The site on this HTH LytTR-type domain-containing protein from Spirosomataceae poses a mixed chemical problem: greasy helix and strand surfaces lie among lysines, an arginine and small polar groups, and a binder has to accommodate them all. The binder here is a 69-residue minibinder. All structures and outcomes below are a prediction model's reading of the interface, not laboratory measurements.

Target sequence: MKTLNKEQLIHVGARKLIPPNDILMLKADVNYTEVFLMDGSKILSSTTIGTIEKRLDGFDFFRVNRSTVVNLKFLDKCSIFSQKSLISVSVNQGQKKLKIAVSRRRQANLSEFLQNKLFVL

Starting binder: NELEEIMKEILKEAEGLSFKEGSRDAKLSILILLYDVKFKGVEYTKEDIKEWYEETKKEIEEMHKKRNQ

This is the structural model for those sequences.
Amino acid sequence: MKTLNKEQLIHVGARKLIPPNDILMLKADVNYTEVFLMDGSKILSSTTIGTIEKRLDGFDFFRVNRSTVVNLKFLDKCSIFSQKSLISVSVNQGQKKLKIAVSRRRQANLSEFLQNKLFVL
Amino acid sequence: NELEEIMKEILKEAEGLSFKEGSRDAKLSILILLYDVKFKGVEYTKEDIKEWYEETKKEIEEMHKKRNQ
């Protein structure tokens, strides 16, 4: 069986190397970054969310607000929730949906990010 | 790349819809759908994509009617 599986691993702190596809999202919490994994577990890292976000450059992660970076591969395709001026997106963690606010300023940036991923790569 | 051409045409229409509705919801919703199509790793037919787009467009239009009431 021929395979092209080269998994890149990303250091998320706490001496852990994690494949990007196992990371659902990052959430900043005062002194820690919570690294949410697809299996429902969570890594607490003293590495800042911005540092981990930088290590994820080239993968499809996007900072949707001040405290949250989402893996776009796990966005629900019907995930836009609008109430007046607030937009939210959902990410799927198995059958559970996590709803995350996208700031209005970040909405345009998210659109540009997705468009570049669709047509540049 | 027939799939990419269809996706470009759908995005162009979605930009027009977003401009007409005065919101970014339509474009962003369509971009999320197209991203899922391209990076899911499953082959989709042209008809599947068009069907999903029309369903998404209906949902966006219904959300706009509800918001404006």
């Amino acid at each position: 069986m021929k395979t092209l599986n080269k998994e890149q691993l990303i250091h998320v702190g706490a001496r852990k190397l994690i494949p990007p596809n196992d990371i659902l999202m990052l959430k900043a919490d005062v002194n820690y970054t919570e690294v949410f994994l697809m299996d429902g577990s969570k890594i607490l890292s003293s590495t800042t969310i911005g540092t981990i976000e930088k290590r994820l450059d080239g993968f499809d992660f996007f900072r949707v607000n001040r405290s949250t970076v989402v893996n776009l591969k796990f966005l629900d395709k019907c995930s836009i929730f609008s109430q007046k001026s607030l937009i939210s997106v959902s990410v799927n963690q198995g059958q559970k949906k996590l709803k995350i606010a996208v700031s209005r300023r970040r909405q345009a940036n998210l659109s540009e990010f997705l468009q570049n991923k669709l047509f540049v790569l | 790349n027939e799939l990419e051409e269809i996706m470009k045409e759908i995005l162009k229409e979605a930009e027009g819809l977003s401009f007409k509705e005065g919101s970014r919801d339509a474009k962003l919703s369509i971009l999320i759908l197209l991203y899922d199509v391209k990076f899911k790793g499953v082959e989709y037919t042209k008809e599947d994509i068009k069907e999903w787009y029309e369903e998404t467009k209906k949902e966006i239009e219904e959300m706009h009617k509800k918001r404006n009431q």

The binder's second helix supplies most of the initial contacts, with Leu28, Leu31, Ile32, Leu34 and Tyr35 against the target's helices and strands. Each trial makes several replacements in the template, the best design so far, so individual contributions can only be inferred.

Trial 1 changes Lys8 to Thr, Arg24 to Lys and Arg67 to Leu, and the predicted result is parity with the template. Thr8 only grazes target Phe119, Lys24 lacks the arginine's close approach to like-charged target Arg104, and Leu67 trades a hydrogen bond with target Ser82 for contact with target Gln83. These effects may be small or may cancel. The template stays.

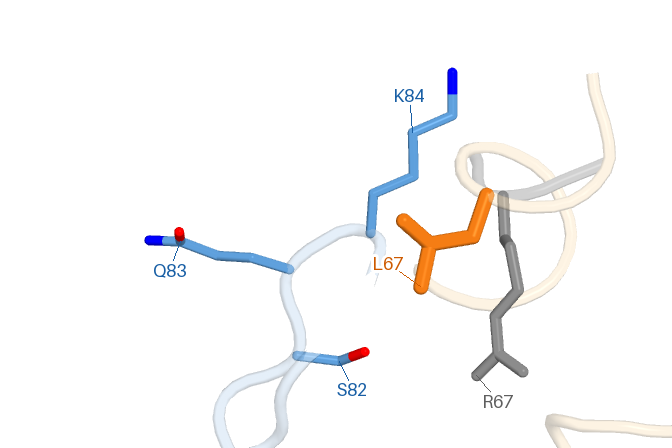
Arg67 to Leu near target Ser82, Gln83 and Lys84, with the old binder overlaid on the new pose, the old side chain gray, the new one orange and target residues blue. Each close-up shows one of several predicted models, with close polar atoms joined by dashes; the text goes by what most predictions agree on, which may be fewer bonds.

Trial 2 changes Asp36 to Asn and Phe39 to Leu, and the estimated affinity is higher than the template's. Asp36 lay against target Lys77, whereas Asn36, whose amide can donate hydrogen bonds, reaches the backbone of target Leu75. Leu39 keeps the contact with target Lys117 and adds Leu118. The binder resettles, losing some first-helix contacts while its Asp25 gains a salt bridge to target Arg104. Both replacements are carried forward.

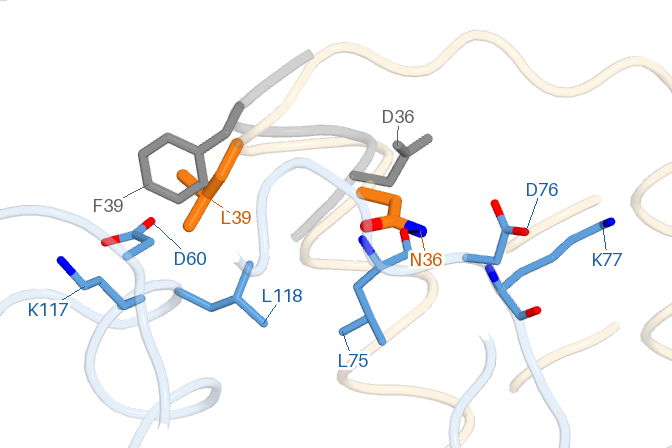
Phe39 to Leu and Asp36 to Asn, with target Leu75, Asp76, Lys77, Lys117 and Leu118.

Trial 3 changes Ala26 to Arg and Leu34 to Val, and predicted affinity falls. Arg26 gives up the alanine's contact with target Phe81, while the shorter Val34 still touches target Leu118. The binder moves and its Asp25 salt bridge breaks, which may account for the decline.

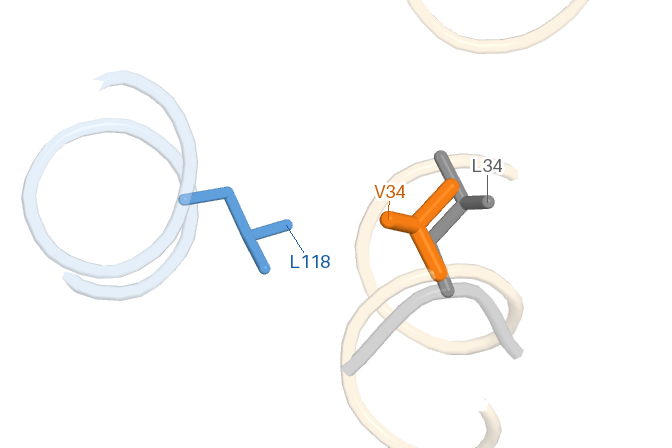
Leu34 to Val beside target Leu118.

In trial 4, the binder with Arg24 to Tyr and Thr56 to Val is predicted to underperform the template. Tyr24 removes a like-charge pairing and meets target Ala108, but Val56 loses contact with target Phe81, and the Asp25 salt bridge disappears. Removing the charge at position 24 is apparently not enough in this combination.

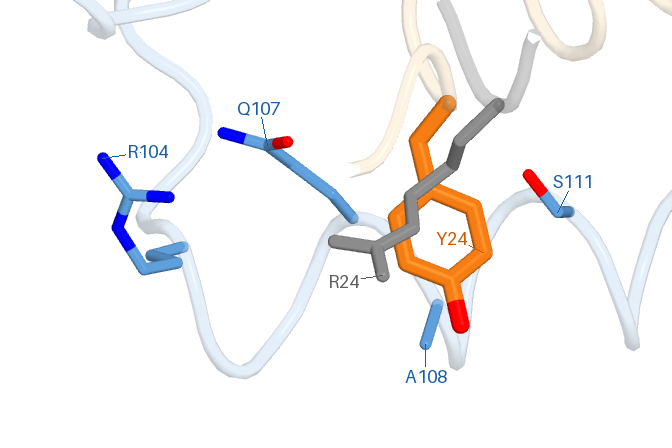
Arg24 to Tyr, with target Arg104, Gln107, Ala108 and Ser111.

Trial 5 changes Leu31 to Ile, Lys40 to Asn and Asp48 to Ser, with a large loss in predicted binding. Ile31 retains the leucine's partners, target Ser111, Leu114 and Gln115. Lys40, however, had hydrogen-bonded to the backbone of target Leu72, Lys73 and Leu75, and the shorter, neutral Asn40 keeps none of this. Ser48 loses contact with target Lys77, and the Asp25 salt bridge breaks as the binder repositions. The lysine's lost bonds are a plausible cause.

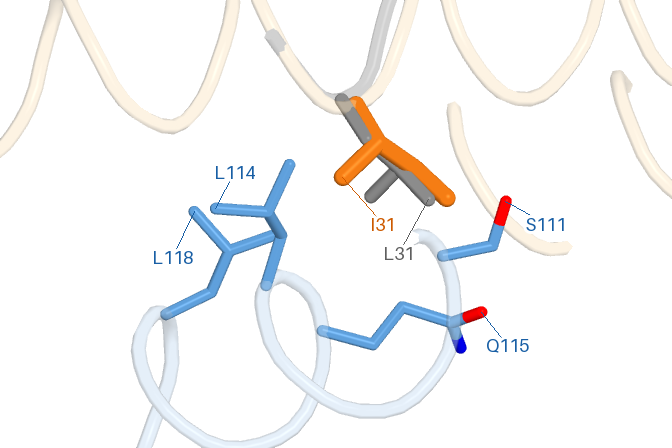
Leu31 to Ile among target Ser111, Leu114, Gln115 and Leu118.

Trial 6 changes Leu28 to Tyr and Glu55 to Asp, and estimated affinity is far below the template's. Tyr28 keeps target Gln107 and Leu110 but exchanges Ile80 and Ser111 for Lys84. Asp55 leaves target Ser79 and merely brushes Phe81. The binder is displaced and loses its Asp25 salt bridge, suggesting that the ring fits the leucine's space poorly.

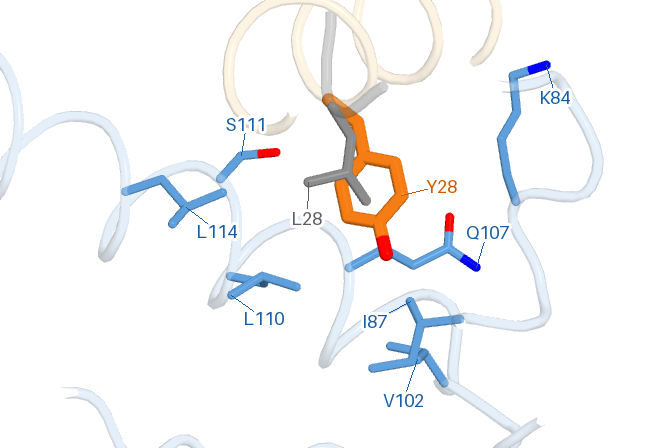
Leu28 to Tyr, with target Lys84, Gln107, Leu110 and Ser111.

Trial 7 changes Lys27 to Val, Leu28 to Gln and Leu34 to Lys, and predicted affinity drops sharply. No reliable bound arrangement emerges. Valine cannot reproduce the lysine's hydrogen bond to target Gln115, and polar groups replace the leucines that covered target Leu110 and Leu118, probably weakening the hydrophobic core of the interface.

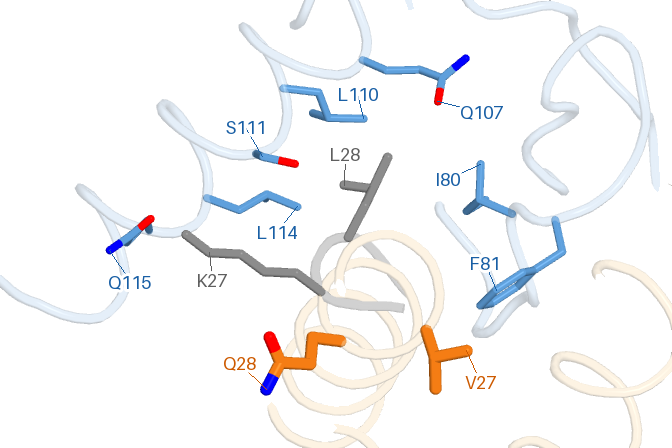
Leu28 to Gln and Lys27 to Val, overlaid on the template's pose near target Ile80, Leu110 and Gln115.

In trial 8, the binder with Tyr35 to Val and Asp48 to Ser is predicted to fall far short of the template. Its placement is uncertain. Tyr35 had hydrogen-bonded to target Asp60 while its ring lay against target Leu72 and Leu114, and valine has neither the hydroxyl nor the reach. Ser48 also removes a negative charge beside target Lys77.

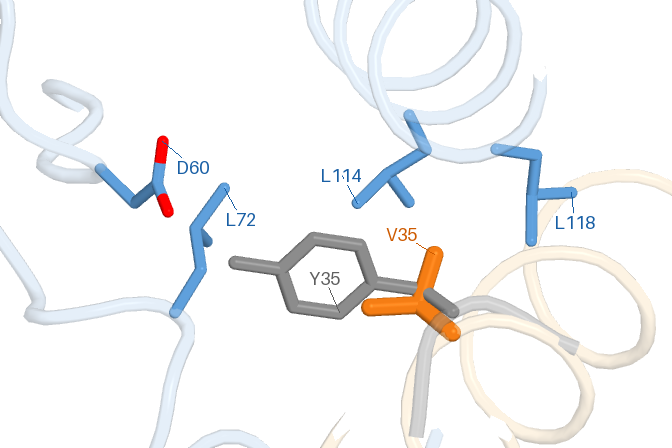
Tyr35 to Val, with target Asp60, Leu72, Leu114 and Leu118.

Trial 9 changes Tyr35 to Ile and Tyr44 to Trp, and the modelled result is a large loss. This binder cannot be placed reliably either. Isoleucine is greasy but cannot hydrogen-bond to target Asp60, which again points to the tyrosine, although the bulkier loop residue 44, formerly against target Lys77, may contribute.

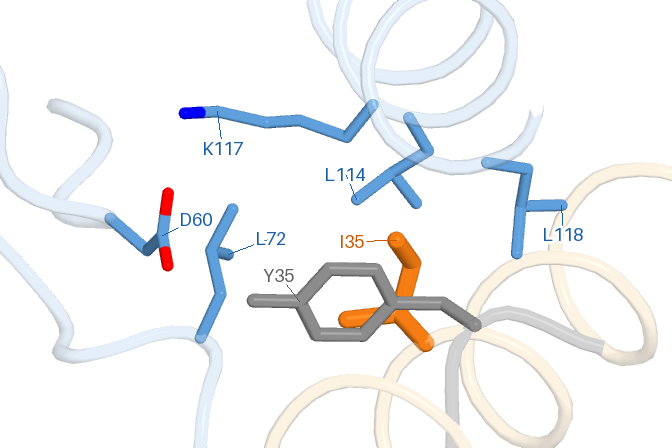
Tyr35 to Ile, with target Asp60, Leu72, Leu114 and Leu118.

Trial 10 changes Met7 to Leu, Arg24 to Glu and Trp52 to Phe, and estimated affinity exceeds the template's. Position 7 has no lasting target contact either way. Glu24 only grazes target Gln107, but replaces a positive charge near target Arg104 with a negative one, a plausible benefit. Phe52 stays against target Lys77 while giving up contact and a backbone hydrogen bond with Cys78. Binder Leu11 gains contact with target Phe119, and binder Asn36 now bonds to the backbone of target Asp76. All three replacements enter the template.

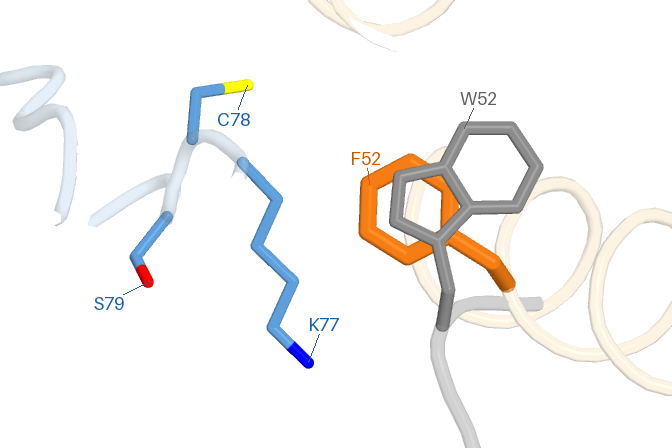
Trp52 to Phe beside target Lys77, Cys78 and Ser79.

Trial 11 changes Leu31 to Phe, Ile32 to Arg and Tyr35 to Met, and predicted affinity is much reduced. No dependable complex is modelled. The variant puts a larger ring where leucine met target Leu114, a charge where isoleucine met target Leu75, Lys77 and Cys78, and no hydroxyl where tyrosine bonded to target Asp60. Any of these could be responsible.

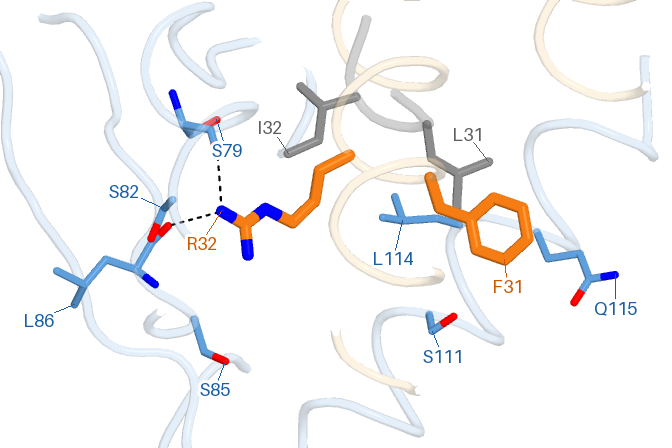
Ile32 to Arg and Leu31 to Phe, with target Ser79, Ser82, Ser111, Leu114 and Gln115.

In trial 12, the binder with Glu24 to Leu, Glu59 to Lys and Met63 to Phe is expected to bind less well than the template. Leu24 rests against target Gln107, but Lys59 forfeits contact with target Ile80 and a hydrogen bond to Ser82, and Phe63 leaves target Ser82 and Ser85. The binder moves and its Asp25 salt bridge is lost. Removing two acids near a basic surface probably adds to the cost.

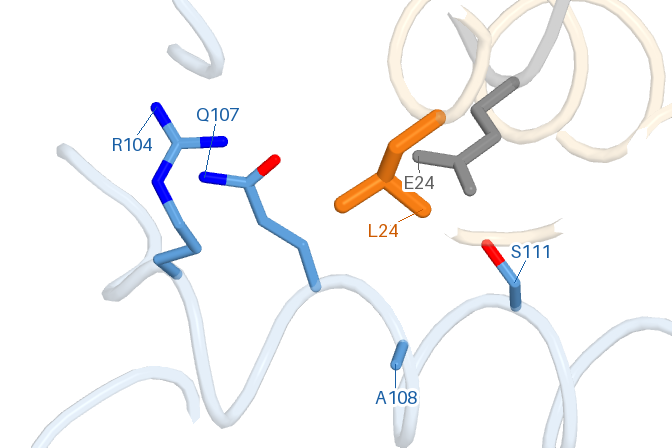
Glu24 to Leu, with target Arg104, Gln107, Ala108 and Ser111.

Trial 13 changes Leu17 to Met and His64 to Tyr, and the result is a gain in predicted binding. Loop position 17 has no persistent target contact before or after. His64 had none either, but the longer Tyr64 hydrogen-bonds to target Arg104, the likelier source of the gain. Binder Ile32 loses contact with target Lys77. Both replacements are carried forward.

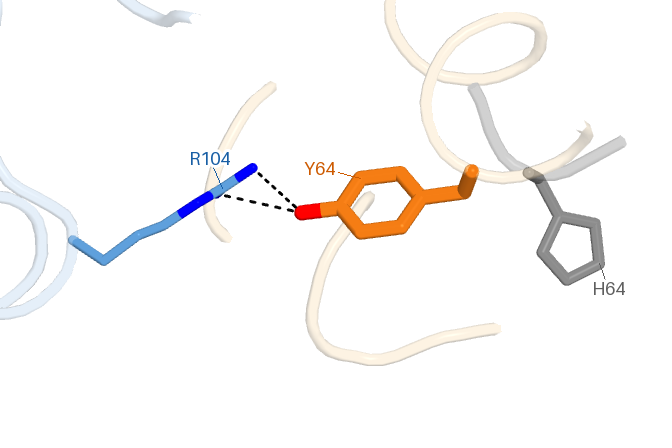
His64 to Tyr beside target Arg104.

Trial 14 changes Asp25 to Thr, Phe52 to Trp and Met63 to Gln, and estimated affinity is far lower than the template's. Thr25 touches target Ile80 and Ile87 but cannot form the salt bridge to Arg104. Trp52 leaves target Lys77 and only skims Cys78. Gln63 hydrogen-bonds to target Ser82, yet gives up the methionine's coverage of Ile80, Ser85 and Ile87. The new bond appears to be poor compensation.

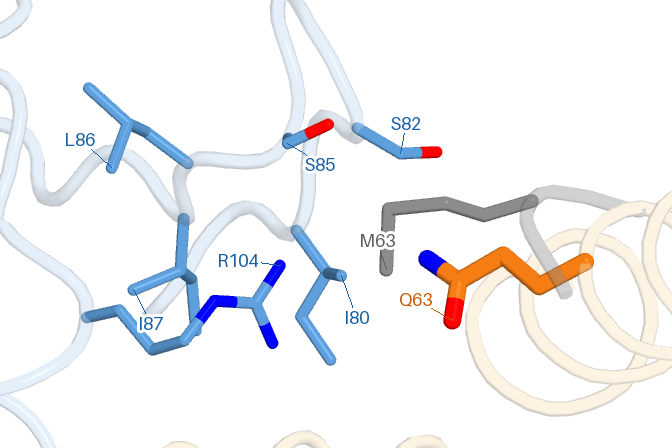
Met63 to Gln, with target Ile80, Ser82, Ser85 and Ile87.

Trial 15 changes Ile32 to Thr and Leu34 to Ile, and predicted affinity falls steeply. The more polar Thr32 keeps target Leu75 but exchanges Cys78 for Ile80, while Ile34 keeps target Leu118 and loses Phe119. The binder reorients, and its Lys38 loses a hydrogen bond to the backbone of target Leu118. Side-chain shape, as well as hydrophobicity, seems to matter here.

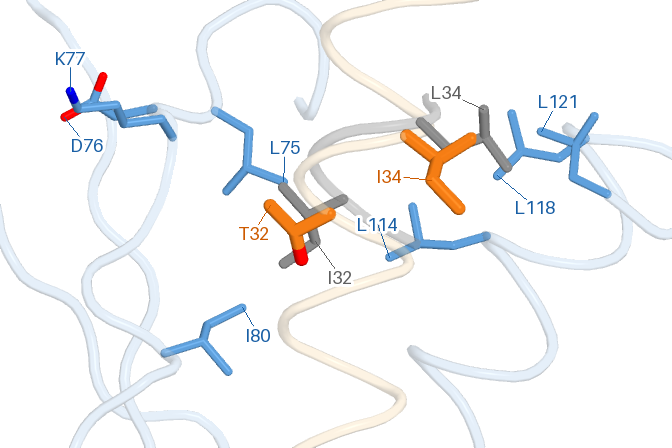
Ile32 to Thr and Leu34 to Ile, with target Leu75, Ile80, Leu114 and Leu118.

In trial 16, the binder with Asp25 to Ser, Asn36 to Gln and Met63 to Lys is predicted to underperform the template by a wide margin. Ser25 bonds to the backbone of target Ser82 instead of pairing with Arg104. Gln36 moves its backbone hydrogen bond from target Asp76 to Leu75, and Lys63 abandons target Ile80 and Ile87, only brushing Gln83. As in trial 14, the salt bridge and the methionine go together, so their costs cannot be separated.

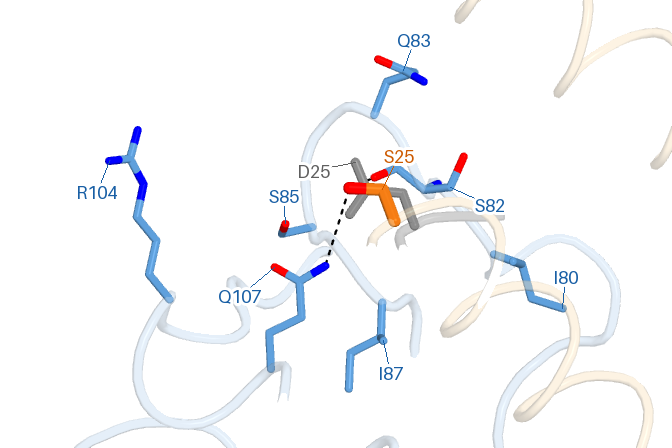
Asp25 to Ser, with target Ser82, Ile87 and Arg104.

Trial 17 changes Lys8 to Met, Leu28 to Ser and Asn36 to Phe, with a large loss in computed binding. The bound orientation is unresolved. Lys8 had only a marginal contact with target Phe119, so the other two are likelier causes: serine is too small and polar to cover target Leu110, and phenylalanine cannot bond to the backbone of target Asp76.

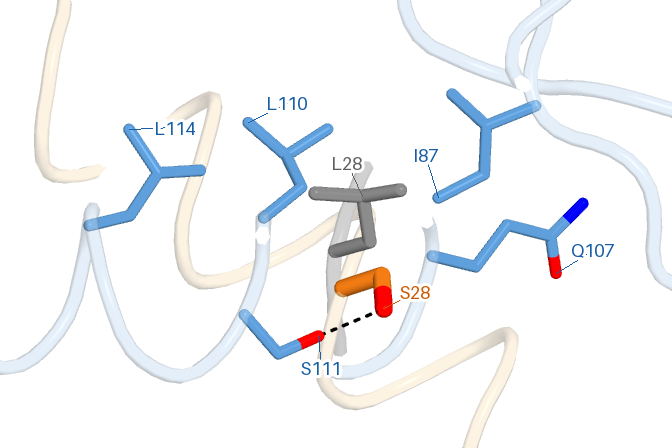
Leu28 to Ser, with target Gln107, Leu110, Ser111 and Leu114.

Trial 18 changes Phe19 to Tyr and Glu55 to Lys, and estimated affinity is far beneath the template's. Neither original residue holds a consistent target contact; Tyr19 makes none, and Lys55 just grazes target Ile80. Binder Leu11 and Leu34 lose target Phe119. Added positive charge may be unwelcome, but the contacts do not explain a loss this large.

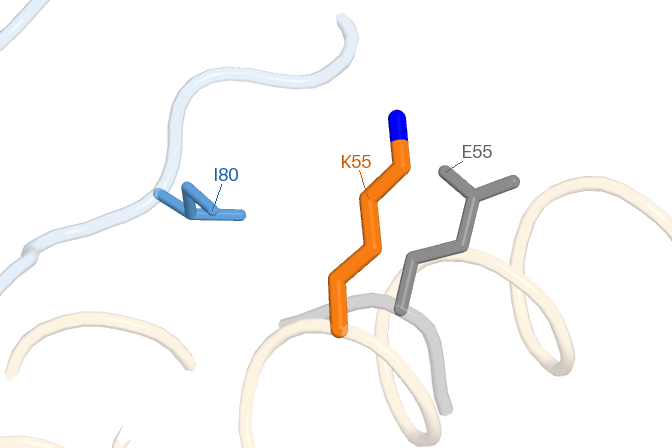
Glu55 to Lys near target Ile80.

Trial 19 changes Leu28 to Asp, Leu34 to Val and Lys38 to Glu, and predicted affinity drops markedly. No trustworthy arrangement is found. Asp28 would put a charge against target Leu110, Val34 shortens the side chain that spanned target Leu118 and Phe119, and Glu38 cannot donate the lysine's hydrogen bond to the Leu118 backbone.

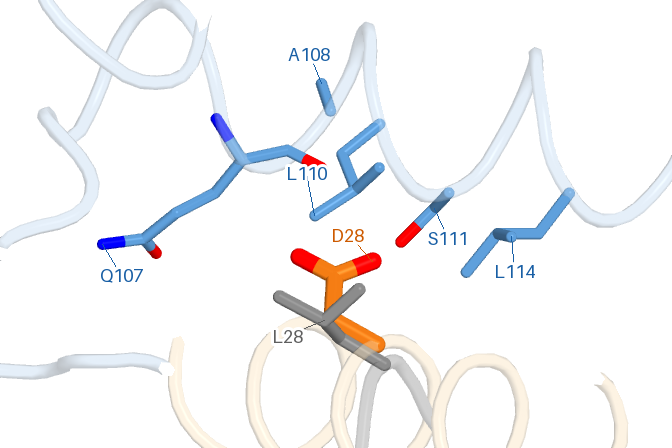
Leu28 to Asp, overlaid on the template's pose with target Gln107, Leu110, Ser111 and Leu114.

The best design overall is that of trial 13, carrying Met7 to Leu, Leu17 to Met, Arg24 to Glu, Asp36 to Asn, Phe39 to Leu, Trp52 to Phe and His64 to Tyr. It is predicted to bind far better than the starting binder, with a confidently modelled interface.

Final binder: NELEEILKEILKEAEGMSFKEGSEDAKLSILILLYNVKLKGVEYTKEDIKEFYEETKKEIEEMYKKRNQ

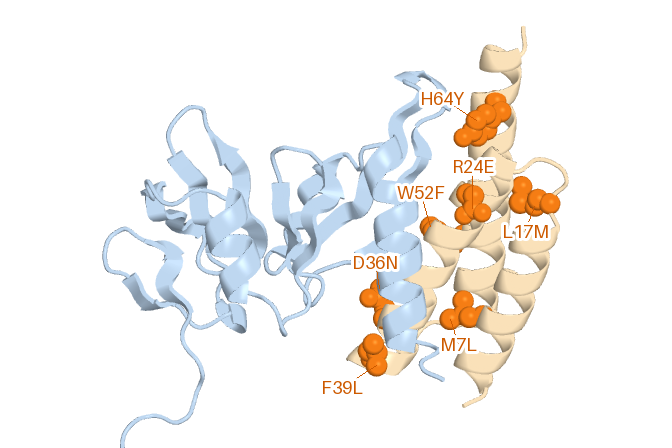
The final complex, with the target pale blue, the binder pale orange and side chains that differ from the start as orange spheres.

For this target, the predictions favor an aliphatic face on the binder's second helix: Leu28 against target Leu110, Leu31 against target Leu114, Ile32 against target Leu75 and Cys78, and Leu34 against target Leu118 and Phe119. Beside these, Tyr35 combines a ring for hydrophobic contact with a hydroxyl for target Asp60. Hydrogen-bond donors at binder positions 36, 38 and 40 (Asn, Lys and Lys) engage the target's backbone. Target Arg104 suits an acid at binder position 25 and a tyrosine at 64, with Glu favored at nearby 24. On the binder's third helix, Glu59 bonds to target Ser82 and the flexible Met63 covers target Ile80 and Ile87.

Although no replacement is tested alone, the predictions argue against polar, charged or aromatic residues on the aliphatic face, swaps between leucine and β-branched side chains there, removal of Tyr35 or the Asp25 salt bridge, and lysines in place of the third helix's glutamates or methionine.